The target was the DUF7455 domain-containing protein from Varibaculum.

Target sequence: MSEQTYVFDATDRCDTCGAQAWVLARLEAGNLFFCAHHAHALVPALRESGAEIVDNTEQLHLEEAENAPLTSLSRAR

Starting antibody Fv, numbered sequentially along each chain: VH: QVQLVQSGAEVKKPGSSVKVSCKASGYGSDILIFSWVRQAPGQGLEWIGGIDSILDTTNYNAKFQGRVTITVDKSTTTAYMELSSLRSEDTAVYFCARLIISASSGLPDVWGQGTTVTVSS VL: DIQMTQSPSSLSASVGDRVTITCKASQSVGRLLAWYQQKPGKAPKFLIYANNPGQSGVPDRFSGSGSGTDFTLTISSLQPEDFATYFCQQRLSHPHTFGQGTKLEIK

Predicted starting complex, target first:
């Protein structure tokens, strides 16, 4: 399976906390979704269990940059 | 695999406090996300609160209205739940749990064995 | 708080029966719903989350369905070890409320 076959939207919710999900773990038993913070902590163990990871956190970073206040230009640069 | 071992049974008087510990050990014990759930005799399950050390958040059921405090000691991988101003209706078995997700992942959902807290005059 | 209502509160069934238990949320929880089995004197045991099979060791006769507000746990062919109390739990928002439970008894 391709890691890039899933299109995320705001209805995709982190299975640990309910926040918007940006990472998908595909397992034979079913899919798990994670926010960026939980993915960072949990994906290594999930990969060891054989999960295929679809990571859309680059899109999260792009959206945060688009929504950043102007006074935060150093973060955008 | 991760195991959660809770502290022993407690008998308390009304108005006092109880602090229950929940030590995680084994593979994945450094994932410090805990929920506390209680079950009064003959009753269902009631979510008390939880702590998520990845997000640095703690959340409580408003029913306990400032009587509960949940903490984690990262160095011992131990969660604590303290319930103050005890009443007889707080008599229950108190469970800790790590309820992340269990889909044959490396991070199964696990429960502690339960801690009986009895509040009587 | 999201209220979780299970039906029925109890039922009697025989070994080999197909059993269904329902759980209704007061507002949408999407797919973030878990099912647990509990036997007297024991901690709850995880069965199913988001209609996916639970941990290793959960028999294939357990299946979940539904999304949003209406969820069903099905046991396709009841076994002696399945007589227990079953709970649903929503995990979308705090507090992570449980249903009141469904006690499954031997007929």
């Amino acid at each position: 399976m391709s890691e890039q076959t899933y299109v995320f939207d705001a209805t995709d919710r982190c299975d640990t906390c309910g926040a918007q999900a940006w990472v998908l773990a595909r397992l034979e038993a079913g899919n798990l979704f994670f926010c960026a913070h939980h993915a960072h902590a949990l994906v290594p163990a999930l990969r060891e269990s054989g999960a295929e990871i679809v990571d859309n956190t680059e899109q999260l970073h792009l959206e945060e940059a688009e929504n950043a206040p102007l006074t935060s230009l150093s973060r955008a640069r | 695999q991760v195991q959660l071992v809770q502290s022993g049974a407690e008998v308390k008087k009304p108005g006092s406090s109880v602090k229950v510990s929940c030590k995680a050990s084994g593979y994945g014990s450094d994932i410090l996300i805990f929920s506390w759930v209680r079950q009064a005799p003959g009753q269902g399950l009631e979510w008390i609160g939880g702590i998520d050390s990845i997000l640095d958040t703690t959340n409580y059921n408003a029913k306990f209205q400032g009587r509960v405090t949940i903490t984690v000691d990262k160095s011992t991988t131990t969660a604590y739940m303290e319930l103050s101003s005890l009443r007889s209706e707080d008599t229950a078995v108190y469970f800790c749990a790590r309820l992340i997700i269990s889909a044959s992942s490396g991070l199964p959902d696990v429960w502690g064995q339960g801690t009986t807290v009895t509040v009587s005059s | 708080d999201i209220q979780m209502t299970q039906s029925p509160s109890s039922l009697s069934a025989s070994v080999g029966d197909r059993v269904t238990i329902t759980c209704k949320a007061s507002q949408s929880v999407g797919r973030l719903l878990a099912w647990y089995q509990q036997k007297p004197g024991k901690a709850p045991k995880f069965l199913i989350y988001a209609n996916n099979p639970g941990q290793s060791g959960v028999p294939d006769r357990f299946s979940g369905s539904g999304s949003g507000t209406d969820f069903t746990l099905t046991i396709s062919s009841l076994q002696p070890e399945d007589f227990a109390t079953y709970f649903c739990q929503q995990r979308l928002s705090h507090p992570h409320t449980f249903g009141q439970g469904t006690k499954l008894e031997i007929k």

All structures and binding outcomes described here were predicted by computation, and none was measured experimentally.

## Light Gly30

Relative to the starting design, changing light glycine 30 to asparagine was predicted to favor complex formation. This CDR-L1 glycine had made no lasting contact, whereas asparagine hydrogen-bonded to the backbone of target Thr11 and rested against target Arg13. These gains probably outweighed the loss of contact between heavy Leu107 and target Ala45. The substitution was kept.

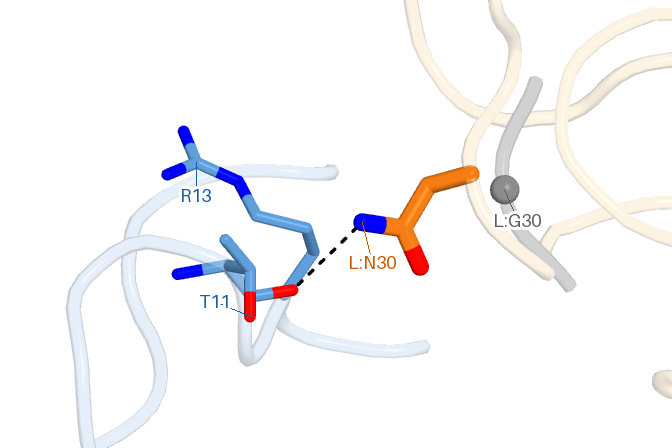
Light glycine 30 to asparagine beside target Thr11 and Arg13, with the old side chain gray, the new one orange and target residues blue. In every panel, a dashed line is a polar contact in that particular model; some don't hold up in repeat predictions, and the text doesn't count them.

## Light His96

The mutant with light histidine 96 to tyrosine was expected to bind less avidly than the best design so far. Histidine, in CDR-L3, had no consistent contact with the target, and the larger ring only grazed target Thr16, apparently adding bulk with little return. Histidine stayed.

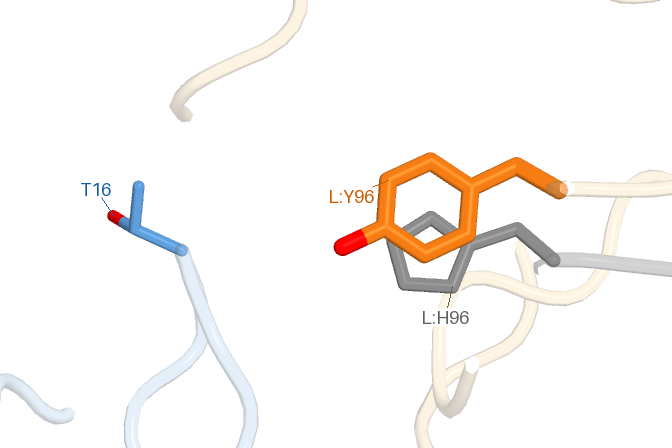
Light histidine 96 to tyrosine, with target Thr16.

## Heavy Ile100

Heavy isoleucine 100 was changed to alanine, and a severe impairment of predicted binding followed. Although this CDR-H3 isoleucine only brushed target Thr16, the mutant could not be placed reliably on the target. The large hydrophobic side chain may have supported the loop's shape, and it was retained.

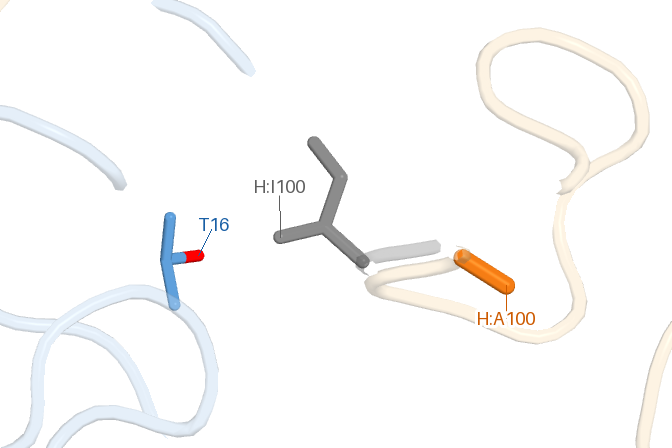
Heavy isoleucine 100 to alanine, with target Thr16.

## Heavy Ile101

With heavy isoleucine 101 changed to leucine, the modelled target was engaged far worse than by the best design so far. Isoleucine had reached from CDR-H3 to a hydrophobic patch of target Phe34, Leu42 and Leu46, while leucine gave no dependable binding arrangement. Because the two are isomers, the fit probably depended on where the side chain branched. The mutant was discarded.

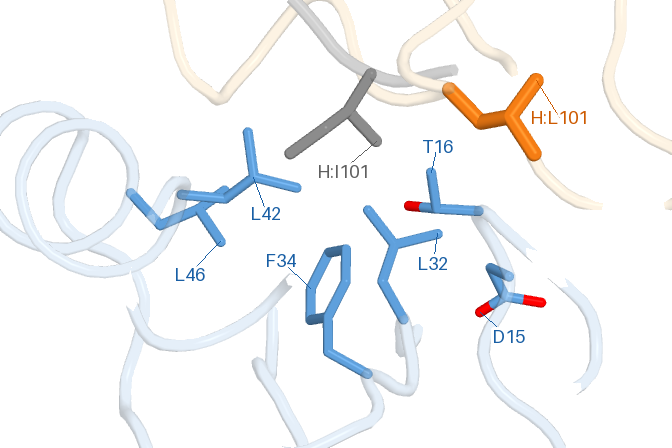
Heavy isoleucine 101 to leucine, with target residues including Phe34, Leu42 and Leu46.

## Light Gly54

When light glycine 54 was changed to leucine, predicted affinity fell. Neither residue made a persistent contact from this CDR-L2 position, but the binder shifted on the target. The loop may have needed the small size or backbone freedom of glycine, which was retained.

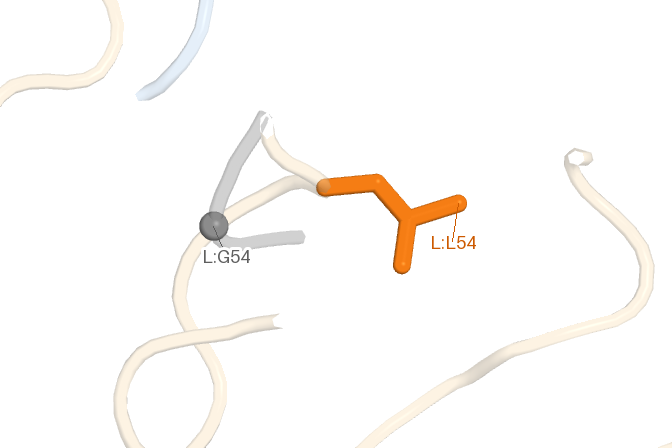
Light glycine 54 to leucine, with no target residue near enough to draw.

## Heavy Ala103

Next to the best design so far, the heavy alanine 103 to aspartate mutant was predicted to bind worse. Alanine, in CDR-H3, had lightly touched target Ser49; aspartate found no stable partner, and the binder moved. An unpaired charge near the interface may have been costly. Alanine stayed.

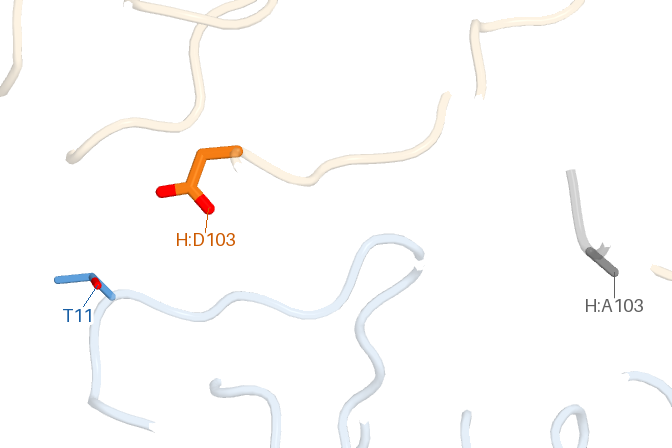
Heavy alanine 103 to aspartate near target Thr11, with the earlier binder superimposed on the new pose.

## Light Leu32

Relative to the best design so far, light leucine 32 to phenylalanine seemed to leave modelled complex formation about the same. The CDR-L1 ring preserved leucine's contact with target Arg13 and also reached target Asp15. However, light Asn30 lost its hydrogen bond to target Thr11, and light Leu92 lost contact with target Arg13. Gain and loss plausibly cancelled, and leucine was retained.

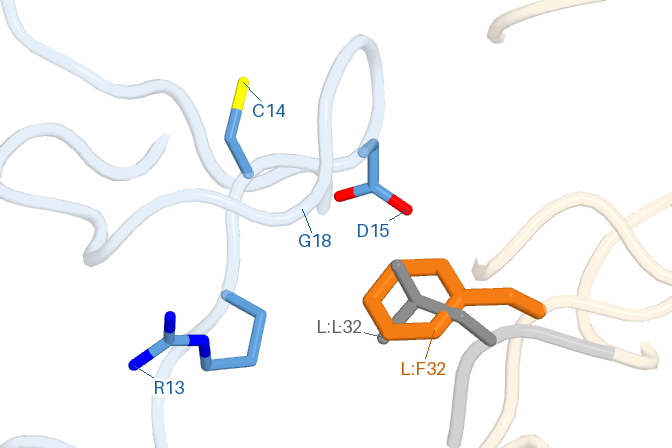
Light leucine 32 to phenylalanine, with target Arg13, Cys14, Asp15 and Gly18.

## Heavy Gly106

The binder with heavy glycine 106 to glutamine was expected to bind much less avidly than the best design so far. Glycine had just touched target Leu27 and Leu32, and the mutant yielded no convincing complex. CDR-H3 may have passed too close to these leucines to admit a long polar side chain. The substitution was dropped.

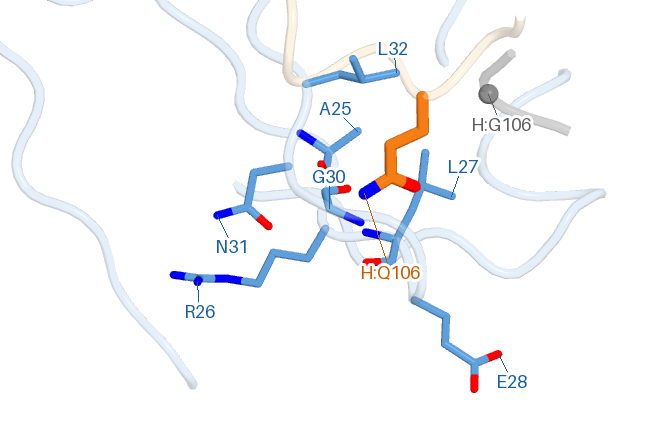
Heavy glycine 106 to glutamine, superimposed on the earlier pose, with target residues including Leu27 and Leu32.

## Light Asn52

Light asparagine 52 was changed to aspartate, and the computed consequence was a large loss of binding. The CDR-L2 amide had lain lightly against target Ala29 and Gly30, whereas the mutant had no well-defined placement. Since the side chains are almost equal in size, the added charge or the lost hydrogen-bond donor was the likely cause. Asparagine stayed.

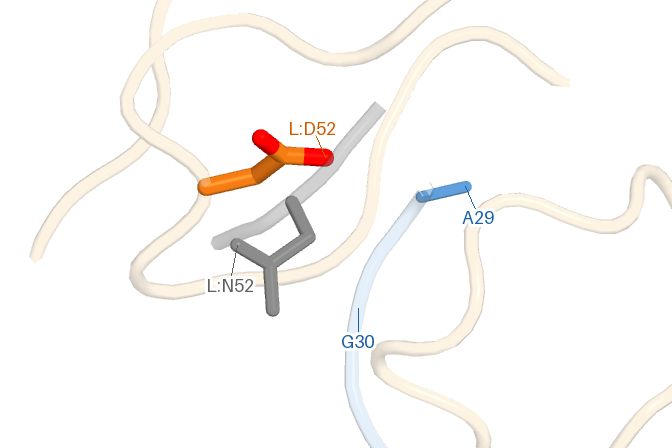
Light asparagine 52 to aspartate, superimposed on the earlier pose, with target Ala29 and Gly30.

## Light Pro53

With light proline 53 changed to isoleucine, predicted engagement was worse than for the best design so far. Proline, in CDR-L2, had only skimmed target Ala29, while isoleucine pressed against target Leu27, Gly30, Asn31 and Leu32. Yet the binder shifted, and light Arg31 lost its salt bridge to target Asp15. The added packing apparently could not compensate, and the mutant was set aside.

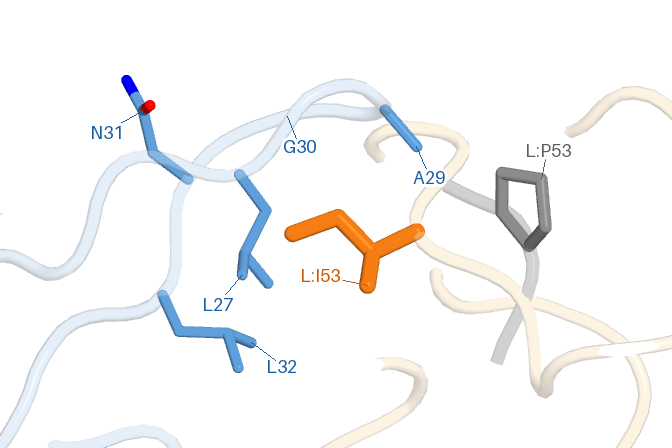
Light proline 53 to isoleucine near target Leu27 and Ala29 through Leu32, with the earlier binder superimposed on the new pose.

## Heavy Ser105

When heavy serine 105 was changed to asparagine, computed affinity held roughly steady. A marginal CDR-H3 contact with target Ser49 disappeared, while heavy Leu107 gained contacts with target Leu42 and Ala45. The exchange appeared to bring no net benefit, and serine stayed.

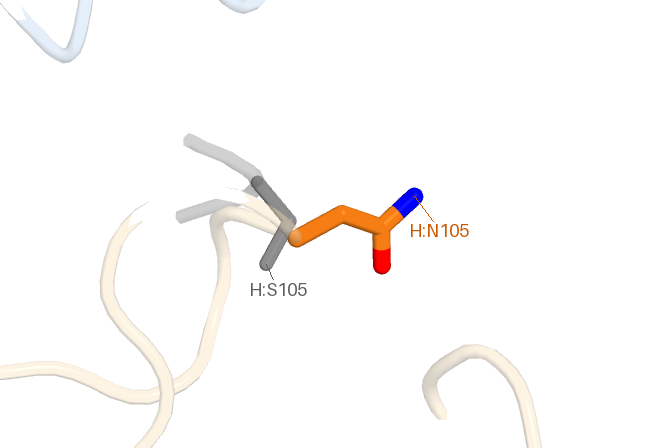
Heavy serine 105 to asparagine, with no target residue near enough to draw.

## Heavy Asp109

Next to the best design so far, the heavy aspartate 109 to threonine mutant was predicted to bind far better. Neither residue, at the base of CDR-H3, held a contact with the target, but light Arg31 gained a hydrogen bond to the backbone of target Asn31. Removing the charge may have adjusted the loops indirectly, although the contacts did not fully explain so large an effect. The substitution was kept.

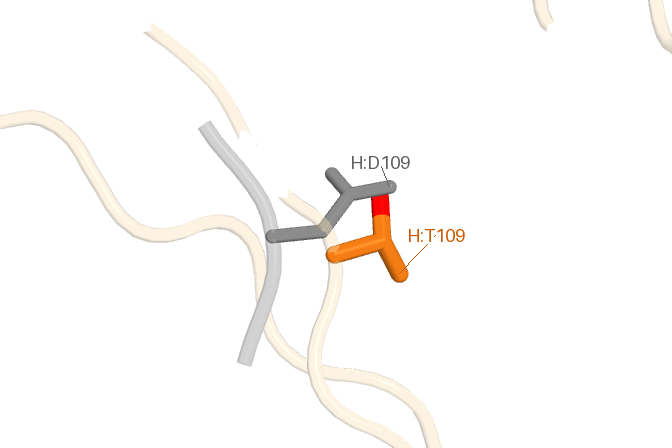
Heavy aspartate 109 to threonine, with no target residue within drawing range.

## Light His96 revisited

Relative to the best design so far, now carrying heavy Thr109, light histidine 96 to tyrosine was predicted to disfavor complex formation strongly. Where histidine had made no lasting contact, tyrosine grazed target Thr16 and Cys17. The binder shifted, separating heavy Ile101 from target Leu42 and Leu46, and heavy Leu107 from target Asp15. The larger ring seemed poorly accommodated in both backgrounds and was again rejected.

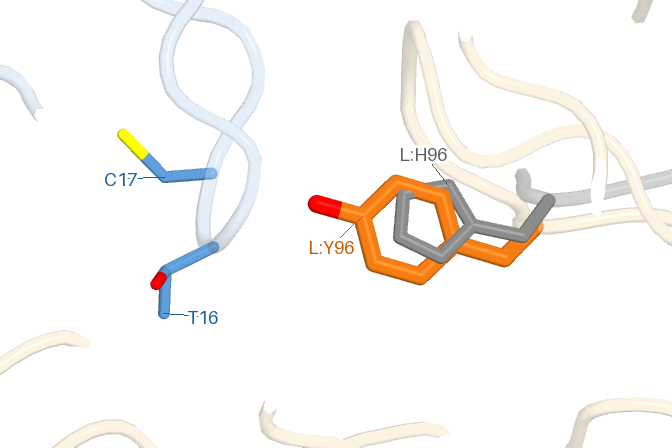
Light histidine 96 to tyrosine, with target Thr16 and Cys17.

## Heavy Leu55

The binder with heavy leucine 55 to isoleucine was expected to bind about as avidly as the best design so far. Both isomers lay against the helical target residues His37 and His38, and heavy Asp52 gained packing against the latter. This CDR-H2 position appeared tolerant of altered branching. Leucine was retained.

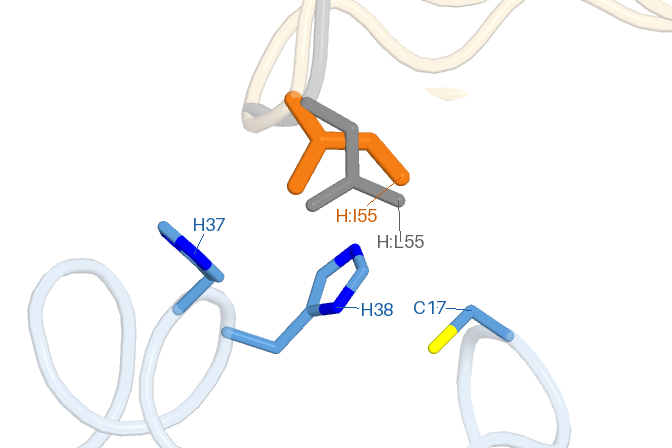
Heavy leucine 55 to isoleucine, with target Cys17, His37 and His38.

## Heavy Ile54

Heavy isoleucine 54 was changed to valine, with essentially no net effect on predicted binding. Isoleucine, in CDR-H2, had covered target His38, Ala41 and Leu42; valine kept the first two and exchanged Leu42 for His37. Either hydrophobic side chain seemed to suit this helix face, and isoleucine stayed.

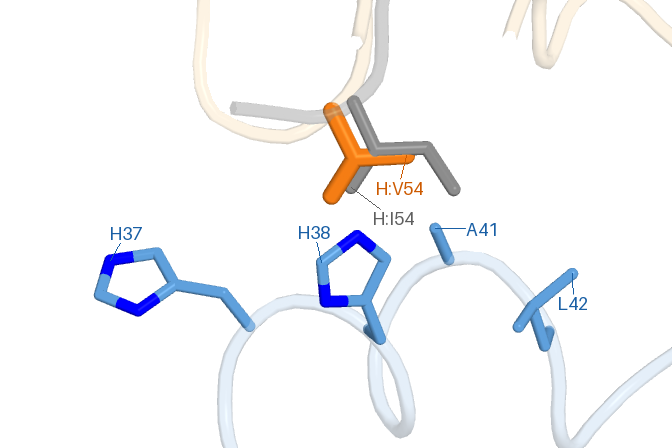
Heavy isoleucine 54 to valine, with target His37, His38, Ala41 and Leu42.

## Light Arg31

With light arginine 31 changed to lysine, modelled engagement was far worse than for the best design so far. From CDR-L1, arginine had formed a salt bridge with target Asp15, hydrogen-bonded to the backbone of target Asn31 and leaned on target Phe33. Lysine preserved the charge but gave no reliable complex, suggesting that the broad, flat guanidinium group was needed to serve several partners. Arginine was retained.

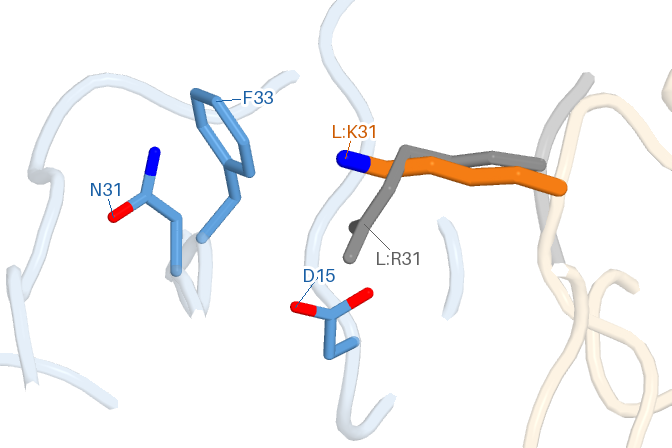
Light arginine 31 to lysine, with target Asp15, Asn31 and Phe33.

## Heavy Pro108

When heavy proline 108 was changed to arginine, predicted affinity rose. Neither residue contacted the target consistently, but heavy Ile101 gained packing against target Phe34. Replacing the constrained proline may have let CDR-H3 settle more closely on the hydrophobic patch. The substitution was kept.

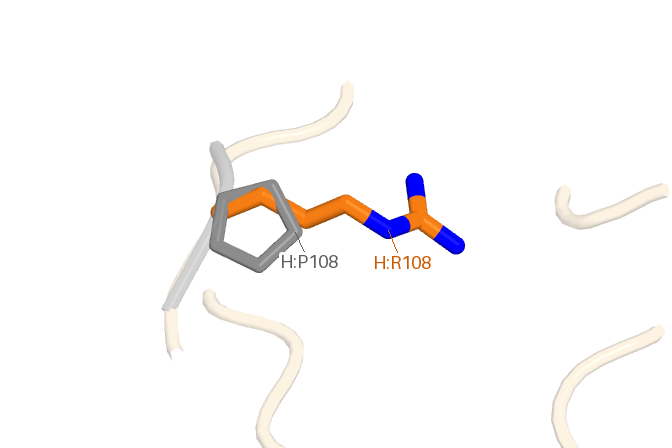
Heavy proline 108 to arginine, with no target residue near enough to draw.

## What the predictions favored

The best design overall combined light glycine 30 to asparagine, heavy aspartate 109 to threonine and heavy proline 108 to arginine. It was predicted to bind far better than the starting design, with a confidently modelled interface.

Final sequence: VH: QVQLVQSGAEVKKPGSSVKVSCKASGYGSDILIFSWVRQAPGQGLEWIGGIDSILDTTNYNAKFQGRVTITVDKSTTTAYMELSSLRSEDTAVYFCARLIISASSGLRTVWGQGTTVTVSS VL: DIQMTQSPSSLSASVGDRVTITCKASQSVNRLLAWYQQKPGKAPKFLIYANNPGQSGVPDRFSGSGSGTDFTLTISSLQPEDFATYFCQQRLSHPHTFGQGTKLEIK

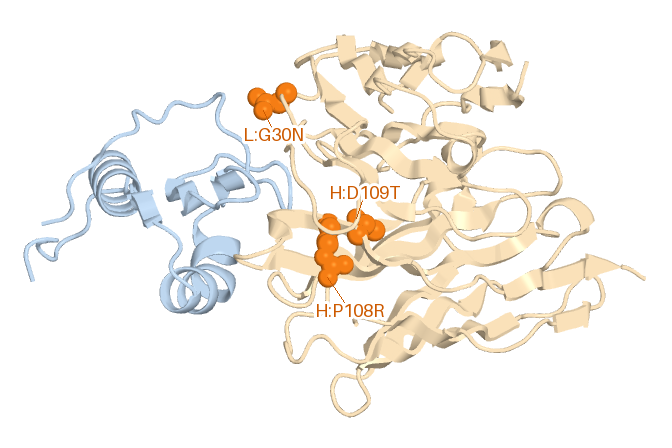
The whole final complex, with the target pale blue, the binder pale orange and the substituted side chains as orange spheres.

In the light chain, the predictions favored polar recognition of the target loop spanning Thr11 to Asp15. Light Asn30 bonded to its backbone, light Arg31 and Tyr49 held target Asp15, and light Leu32 and Leu92 lay against target Arg13. In the heavy chain, they favored hydrophobic fit: isoleucine at position 101 against target Phe34, Leu42 and Leu46, and branched aliphatic residues, more freely chosen, at positions 54 and 55. Nearby, heavy Asp52 hydrogen-bonded to target His38.

Residues with little direct contact mattered too, with preferences for heavy Ile100, Ala103, Gly106, Arg108 and Thr109, and for light Asn52 and Pro53. The predictions argued against added bulk at heavy 106 or light 54 and 96, and against aspartate at heavy 103 and 109 or light 52. They also disfavored packing gained at the expense of the salt bridge to target Asp15, and even the seemingly conservative replacement of heavy Ile101 by leucine or light Arg31 by lysine.